Antibody variants against a Chloroflexota baseplate assembly protein

Target, the baseplate assembly protein of a Chloroflexota bacterium (residues written without a prefix): MKNLVLPVTELPAGTRITTEGALTAQDLDDALATADPGALVALLDQHLFIAAYFRTFTVQKAGGKTTDIECIVLLFPDKAGPQAVVSGRGDAMLAFGYRPISVRQTFGDSSRAMSIDGVIRDPSGAQISVTNVRVLYALANVVVQISIQDDPKNVDPLDGVELASRELQYLRLSAPLAPPK

Starting antibody Fv (heavy chain H:, light chain L:, each numbered sequentially): VH: DVQLQESGPSLVKPSQTLSLTCSVTGDVSFKSPWSWIRKFPGNRLEYMGFVSGNGFALYNPSLKSRISITRDTSKNQYYLDLNSVTTEDTATYYCANLNRDYWGQGTLVTVSA VL: DIVLTQSPATLSVTPGNSVSLSCRASQSVGSKLHWYQQKSHESPRLLIKYASTLMSGIPSRFSGSGSGTDFTLSINSVETEDFGMYFCQQAYGFPLTFGGGTKLEIK

This is the structural model for those sequences.
Amino acid sequence: MKNLVLPVTELPAGTRITTEGALTAQDLDDALATADPGALVALLDQHLFIAAYFRTFTVQKAGGKTTDIECIVLLFPDKAGPQAVVSGRGDAMLAFGYRPISVRQTFGDSSRAMSIDGVIRDPSGAQISVTNVRVLYALANVVVQISIQDDPKNVDPLDGVELASRELQYLRLSAPLAPPK
Amino acid sequence: DVQLQESGPSLVKPSQTLSLTCSVTGDVSFKSPWSWIRKFPGNRLEYMGFVSGNGFALYNPSLKSRISITRDTSKNQYYLDLNSVTTEDTATYYCANLNRDYWGQGTLVTVSA
Amino acid sequence: DIVLTQSPATLSVTPGNSVSLSCRASQSVGSKLHWYQQKSHESPRLLIKYASTLMSGIPSRFSGSGSGTDFTLSINSVETEDFGMYFCQQAYGFPLTFGGGTKLEIK
């Protein structure tokens, strides 16, 4: 599992892994930040979900500011589950206020790219505005979710798309995947 | 196996900041979002907003200039701050994880001179 | 905001009789409507998710129906433990919203 997740070597020098680990189906449902109880768990069970792993990264920037990145990979027995998850999870995110991003590129077998604006706290405790860009794609028997979060002035929605493209290339070159059916 | 407990003052004066703490015990994902919901006299429920596992927060637009929802990952605690309160903010306040149907007991906060 | 209108505001019933509670949404929410019960001095408890899916541990005398804008919670043969407040809640759009509630009380 951890070998399917974006390696830190694909990110700018000075980037640090902050957390990583395995996720259960319930953990994945919780990570949606929605009031959609059990929806993702049911979808994962229906498609015989096997395992998930996540890795978060911090890209250090000037003035003590950071860009936060998260990569989550889900493993299934075949390609039907990944495509169902991209469709169903994508629809749930749109319904909860995520907005689609216009992109020219189709990732993998299917993909969704979205963003949402909200707030976080900086180290001093001050509330600051952020944009969260999320790209979700299916490739063979896996789903990848890439998230990038920073000040709206510092994140172009296409930066999340570029990062997702790097993970997709990594998967095609480095990780064995089941062939498409 | 998961328990939520709200704590804070039961009486707050108008124009002050209402500050509440939600303490969480038991095994729950650090990625879980935590919400604050309040119930006014007369049984009207209002969703106030949430904070996600990574500190991202989203607030009800009706409250966005007055509300702050935060977390302390080291203490497994979640905080609500509501500034510039009026008597109309008198309510029972709940912290909740709506995906798991986990709710605190609720704490009544009265705003009165 | 999506407004949820519950009726009746109060419903008096003799135990053993059946009742239906109504929730109407100001716009379609598909099936993303949940029903909560809140008894005196207790926290809300989720009874039914997605209009019709009964939560584990909830008695089978509870059922839900509807989609779009009109939803119904039904209780067959009300028991004394069922008295309290019932709220519908939509999970279709942010902010999440609740209905005004129906008080179920003993006749």

Every structure and binding outcome here is a prediction, with no measurement behind it.

Problem: In the starting template, H:Phe56 rests against the target's Asp117, Gly118 and Val130. Does H:p.Phe56His leave predicted binding intact?

Solution: No, it severely impairs predicted binding, and no reliable pose emerges. Histidine is probably too small and polar to replace phenylalanine on these strands.

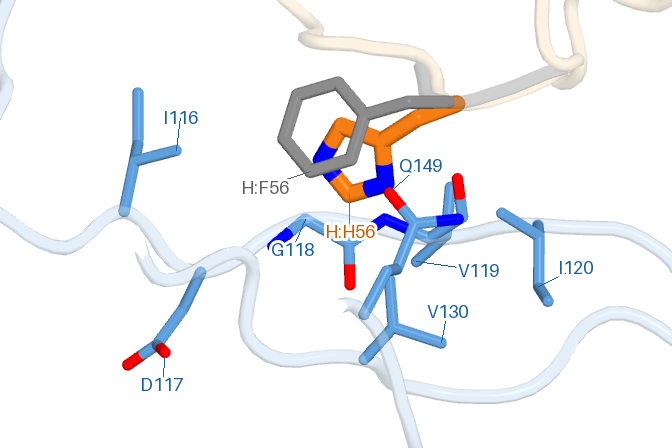
H:p.Phe56His laid onto the template's pose near Asp117, Gly118 and Val130, with the old side chain gray, the new one orange and target residues blue. These views use one predicted model apiece and draw its polar contacts as dashes; the description keeps to bonds found in a majority of the models.

Problem: H:Lys31 touches Leu23, Ala31 and Phe54 and forms a salt bridge with Glu70. L:Ser31 has no stable contact, and L:Lys32 grazes Ala92 and Ala95. Are H:p.Lys31Arg, L:p.Ser31Asn and L:p.Lys32Arg together expected to improve, impair or maintain binding?

Solution: Predicted binding improves, and this variant becomes the template. H:Arg31 keeps Leu23 and Glu70 and hydrogen-bonds to the Asp27 backbone. L:Arg32 pairs with Asp36 and touches Ala95, while L:Asn31 stays free. Arginine's reach may suit these acidic surroundings, though no single mutation can be credited.

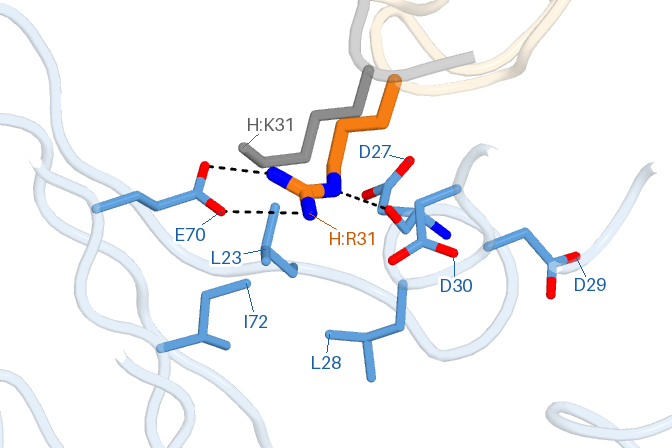
H:p.Lys31Arg beside Leu23, Asp27 and Glu70.

Problem: H:Phe30 lies against Leu23 and Phe54, and L:Arg32 contacts Asp36 and Ala95. What is the impact of H:p.Phe30Pro with L:p.Arg32Tyr?

Solution: Predicted binding strength decreases, so the template stays. H:Pro30 makes no lasting contact, and L:Tyr32 hydrogen-bonds to Asp91 in place of the Asp36 salt bridge. Lost packing, lost charge or both could be responsible.

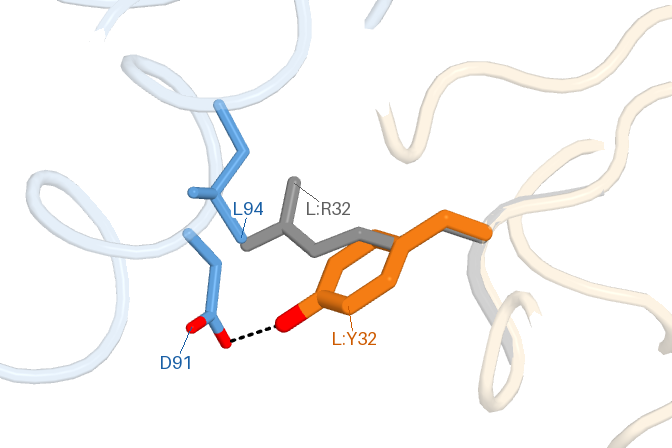
L:p.Arg32Tyr near Asp91 and Leu94, with the template laid onto the new pose.

Problem: H:Arg31 engages Leu23, Asp27 and Glu70, H:Gly55 brushes Val119 and Ile120, and H:Phe56 covers Ile116 through Gly118 and Val130. Do H:p.Arg31Leu, H:p.Gly55Arg and H:p.Phe56Ala leave modelled binding intact?

Solution: No, modelled binding is far weaker, and the antibody cannot be placed with confidence. Removing a salt bridge and an aromatic ring is plausibly costly, and arginine may crowd the glycine's site, but these effects cannot be separated.

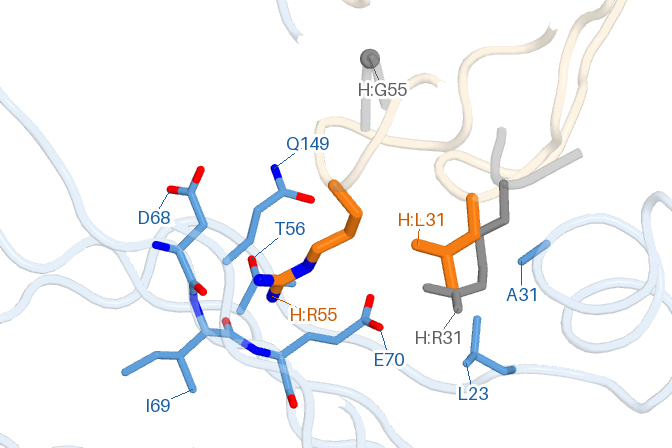
H:p.Arg31Leu and H:p.Gly55Arg with Leu23, Glu70 and Gln149.

Problem: H:Leu58 leans on Phe96. Is H:p.Leu58Lys expected to improve, impair or maintain binding?

Solution: It improves predicted binding and is carried forward. H:Lys58 lies along Gly97 and Ile116 and hydrogen-bonds to the Asp117 backbone. Lysine seems to fit because its hydrocarbon stem can pack while its amine reaches a backbone carbonyl, a bond that leucine's side chain cannot make.

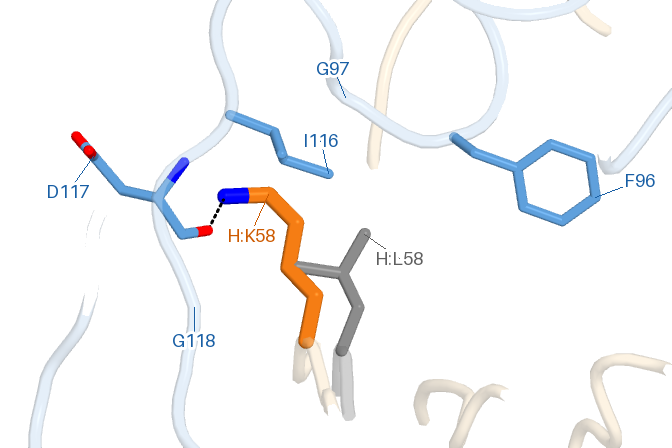
H:p.Leu58Lys among Phe96, Gly97, Ile116 and Asp117.

Problem: H:Phe56 now spans Ile116, Asp117, Gly118, Ile120 and Val130. What is the impact of H:p.Phe56Val?

Solution: Computed binding strength decreases sharply. H:Val56 reaches only Ile120 and Val130. Being hydrophobic is apparently not enough, since a short, branched side chain cannot cover the strand as a flat ring does.

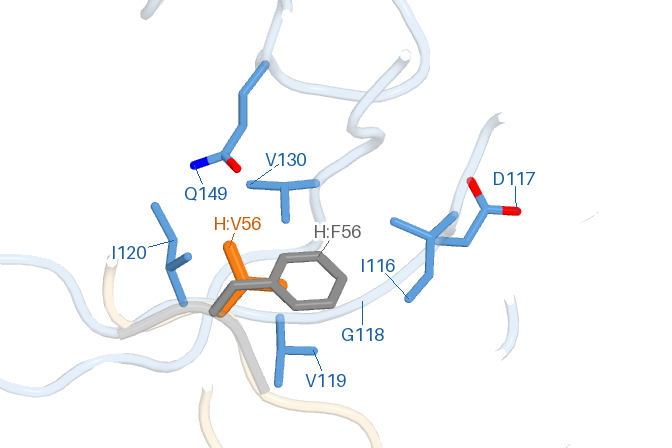
H:p.Phe56Val with Ile116, Gly118, Ile120 and Val130.

Problem: H:Arg31 touches Leu23, Ala31 and Phe54 and pairs with Glu70, while L:Tyr92 skims Leu94 and Ala95. Do H:p.Arg31Ala and L:p.Tyr92Thr leave predicted binding intact?

Solution: No, they impair predicted binding. H:Ala31 only grazes Asp30, whereas L:Thr92 keeps the same faint contacts as tyrosine. The arginine's lost packing and salt bridge are the likelier cause, although that mutation is not tested alone.

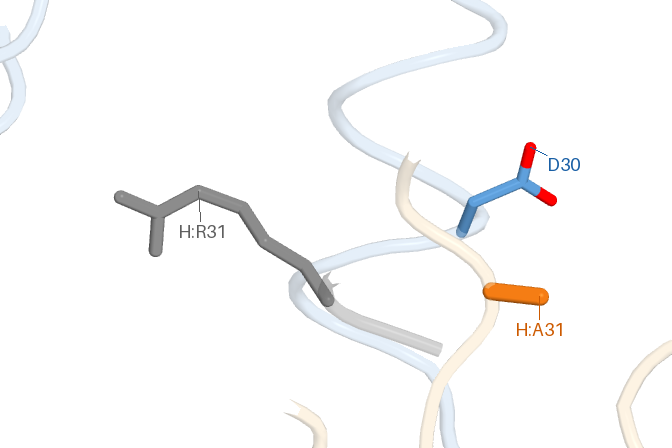
H:p.Arg31Ala near Asp30, with the template laid onto the new pose.

Problem: L:Met55 has no consistent contact with the target. Is L:p.Met55Glu expected to improve, impair or maintain binding?

Solution: It roughly maintains predicted binding, and the template is unchanged. L:Glu55 is just as uninvolved, which may be why the new charge is tolerated. Elsewhere, L:Arg32 regains its salt bridge with Asp36, without clear benefit.

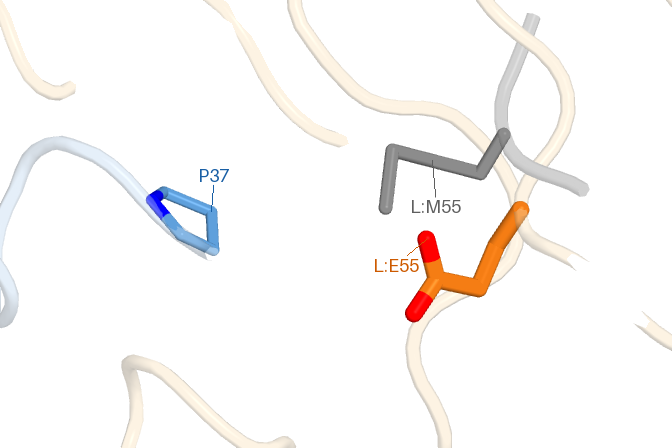
L:p.Met55Glu near Pro37.

Problem: H:Lys58 contacts Gly97, Ile116 and the Asp117 backbone, and L:Tyr92 lightly meets Leu94 and Ala95. What is the impact of H:p.Lys58Asn with L:p.Tyr92Lys?

Solution: Predicted binding strength decreases. H:Asn58 bonds to the Phe96 backbone instead, and L:Lys92 forms a salt bridge with Asp91. Asparagine may be too short to reach lysine's partners, though either mutation could contribute. A new salt bridge does not guarantee a better design.

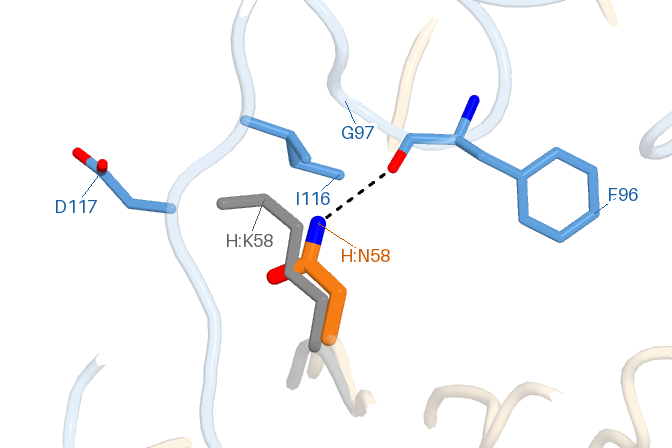
H:p.Lys58Asn with Phe96, Gly97, Ile116 and Asp117.

Problem: In the current template, H:Phe30 no longer holds a stable target contact. Does H:p.Phe30Pro leave modelled binding intact?

Solution: Yes, modelled binding is essentially untouched, and the template stays. H:Pro30 also finds no partner, so the ring is probably dispensable in this background.

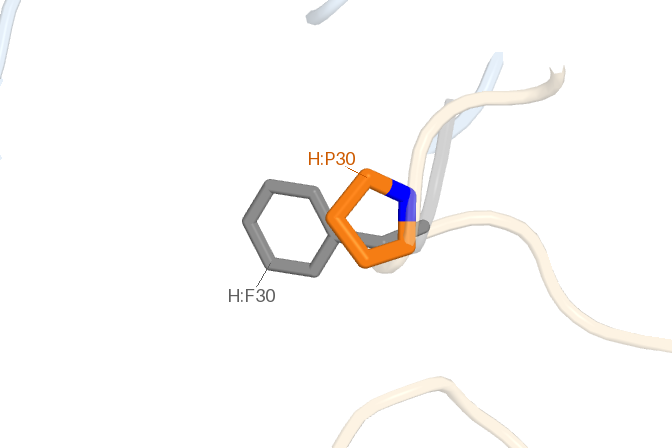
H:p.Phe30Pro, with no target residue close enough to draw.

Problem: H:Phe56 covers Ile116 through Gly118, Ile120 and Val130, and L:Lys49 pairs with Asp36. Are H:p.Phe56Tyr and L:p.Lys49Arg expected to improve, impair or maintain binding?

Solution: They greatly impair predicted binding. The pose shifts, leaving H:Tyr56 against Phe96 and Ile116 and L:Arg49 scarcely reaching Gln26. The backbone hydrogen bond between H:Ala57 and Val119 disappears. Tyrosine's hydroxyl may not fit the hydrophobic site, but the bulkier arginine could also displace the antibody.

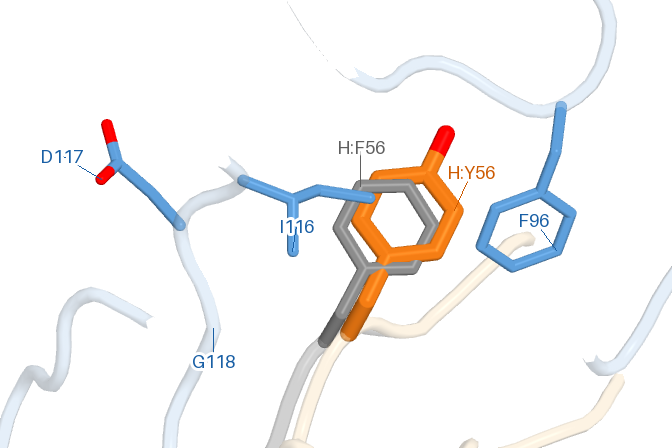
H:p.Phe56Tyr near Phe96 and Ile116, with the template laid onto the new pose.

Problem: L:Arg32 touches Asp91 and bonds to its backbone, while L:Phe94 sits against Phe96 and Gly97. What is the impact of L:p.Arg32Lys with L:p.Phe94Pro?

Solution: Predicted binding strength falls steeply, with no trustworthy pose to inspect. Proline removes an aromatic ring and may reshape its loop, while lysine offers fewer hydrogen bonds than arginine. Either might matter.

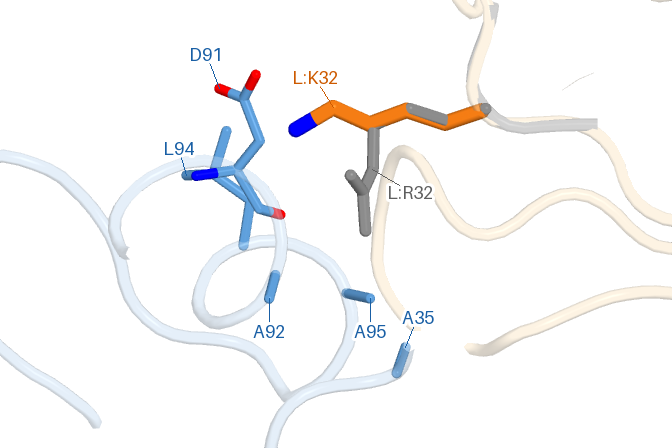
L:p.Arg32Lys laid onto the template's pose near Asp91, Ala92 and Ala95.

Problem: Neither H:Phe30 nor L:Met55 keeps a regular hold on the target. Do H:p.Phe30Pro and L:p.Met55Glu together leave predicted binding intact?

Solution: Yes, and they improve predicted binding, so both enter the template, although each alone changes little. Neither new residue makes a stable contact. Elsewhere, H:Leu98 meets Ala35, H:Asn99 bonds to the backbone of Asp36 instead of Thr34, and L:Arg32 pairs with Asp36. An indirect adjustment of the loops is possible, but the contacts do not explain why it takes both.

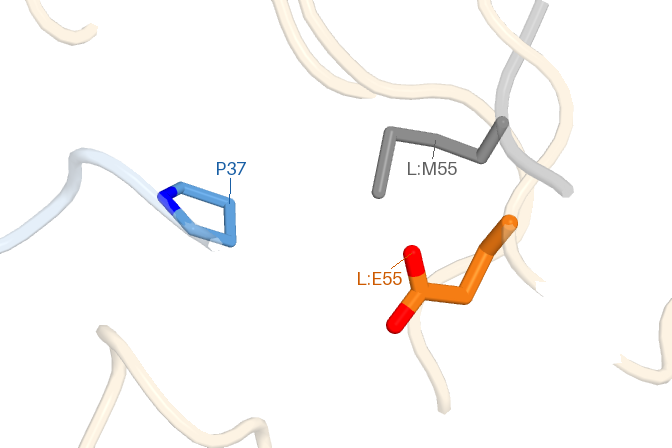
L:p.Met55Glu in the double variant, near Pro37.

Problem: H:Arg31 contacts Leu23, Ala31 and Glu70, and H:Lys58 contacts Gly97, Ile116 and Asp117. Are H:p.Arg31Tyr and H:p.Lys58Leu expected to improve, impair or maintain binding?

Solution: They impair predicted binding. H:Tyr31 lies against Leu23, Asp27 and Ala31 without the Glu70 salt bridge, and H:Leu58 makes only glancing contacts. This suggests that packing alone does not replace the polar bonds of the two charged tips.

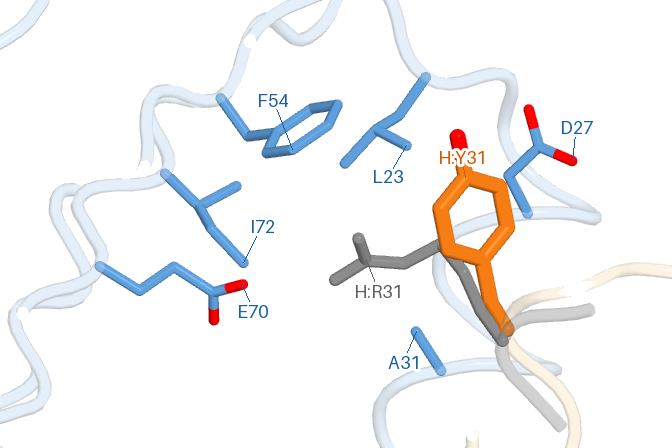
H:p.Arg31Tyr beside Leu23, Asp27, Ala31 and Glu70.

Problem: H:Tyr59 rests on Val119, and H:Leu98 on Ala35. What is the impact of H:p.Tyr59Phe with H:p.Leu98Val?

Solution: Computed binding strength is about the same, and the template is retained. Both replacements keep their partners, suggesting that nonpolar contact matters more here than the hydroxyl or the exact chain length.

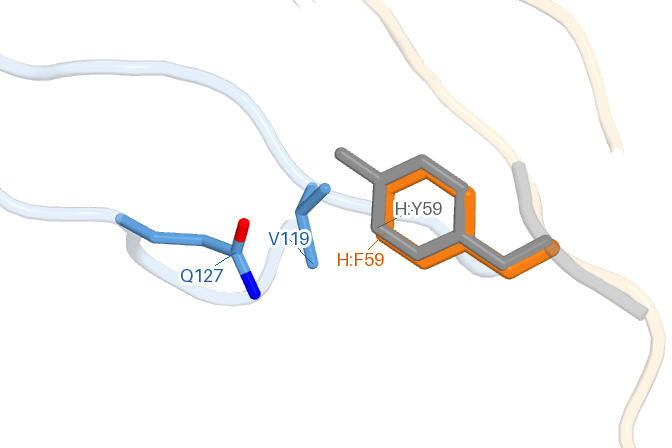
H:p.Tyr59Phe with Val119 and Gln127.

Problem: H:Arg31 holds Leu23, Ala31 and Glu70, H:Ser32 touches Asp30, and H:Ser35 just reaches Thr34. Do H:p.Arg31Asn, H:p.Ser32Asn and H:p.Ser35Tyr leave predicted binding intact?

Solution: No, predicted binding is much weaker. Both asparagines merely brush the target, while H:Tyr35 meets Pro37. Losing the Glu70 salt bridge probably contributes, and the large tyrosine may disturb the fit.

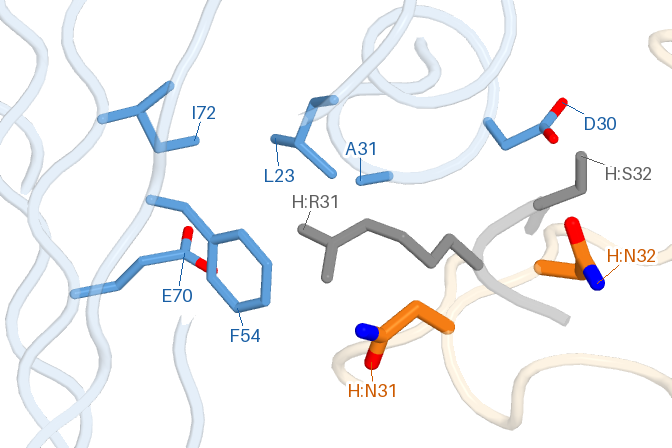
H:p.Arg31Asn and H:p.Ser32Asn near Asp30, Ala31 and Glu70.

Problem: H:Ala57 shares a backbone hydrogen bond with Val119, H:Tyr59 rests on that same valine, and H:Leu98 touches Ala35. Are H:p.Ala57Asp, H:p.Tyr59Lys and H:p.Leu98Ala expected to improve, impair or maintain binding?

Solution: They severely impair predicted binding, and no dependable pose results. Two new charges beside nonpolar Val119 may be unfavorable, and alanine may fall short of Ala35, but their shares are unknown.

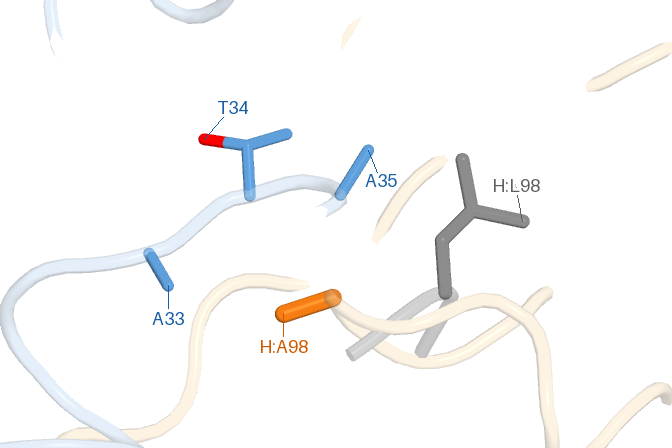
H:p.Leu98Ala laid onto the template's pose near Ala33, Thr34 and Ala35.

The best design overall carries H:p.Phe30Pro, H:p.Lys31Arg, H:p.Leu58Lys, L:p.Ser31Asn, L:p.Lys32Arg and L:p.Met55Glu. Its interface is modelled with confidence, and it is predicted to bind far better than the starting antibody.

Its sequence: VH: DVQLQESGPSLVKPSQTLSLTCSVTGDVSPRSPWSWIRKFPGNRLEYMGFVSGNGFAKYNPSLKSRISITRDTSKNQYYLDLNSVTTEDTATYYCANLNRDYWGQGTLVTVSA VL: DIVLTQSPATLSVTPGNSVSLSCRASQSVGNRLHWYQQKSHESPRLLIKYASTLESGIPSRFSGSGSGTDFTLSINSVETEDFGMYFCQQAYGFPLTFGGGTKLEIK

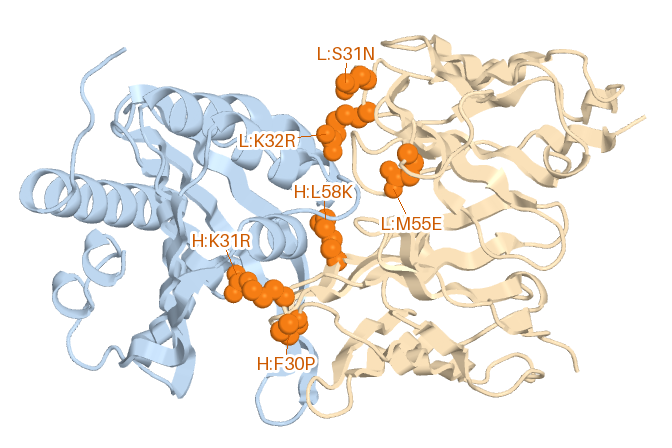
The final complex, with the target pale blue, the binder pale orange and side chains that differ from the start as orange spheres.

On the target's strands, the predictions favor H:Phe56, a flat, nonpolar ring across Ile116 through Gly118, Ile120 and Val130. Every variant replacing it, alone or in combination, fares far worse. Beside it, they favor the H:Ala57 backbone bond to Val119, a long H:Lys58 reaching the Asp117 backbone, and an aromatic ring at H:59.

Near the acidic residues, the predictions favor long, positive side chains that also pack, with H:Arg31 at Glu70 and L:Arg32 at Asp36 and Asp91. The favored design also keeps H:Phe50 and L:Phe94 against Phe96 and an aliphatic side chain at H:98 against Ala35. H:Pro30 and L:Glu55 help only as a pair. The predictions argue against shortening or neutralizing the charged anchors and, less certainly because those mutations come in groups, against charges beside Val119, bulk at H:35 or H:55, and proline at L:94.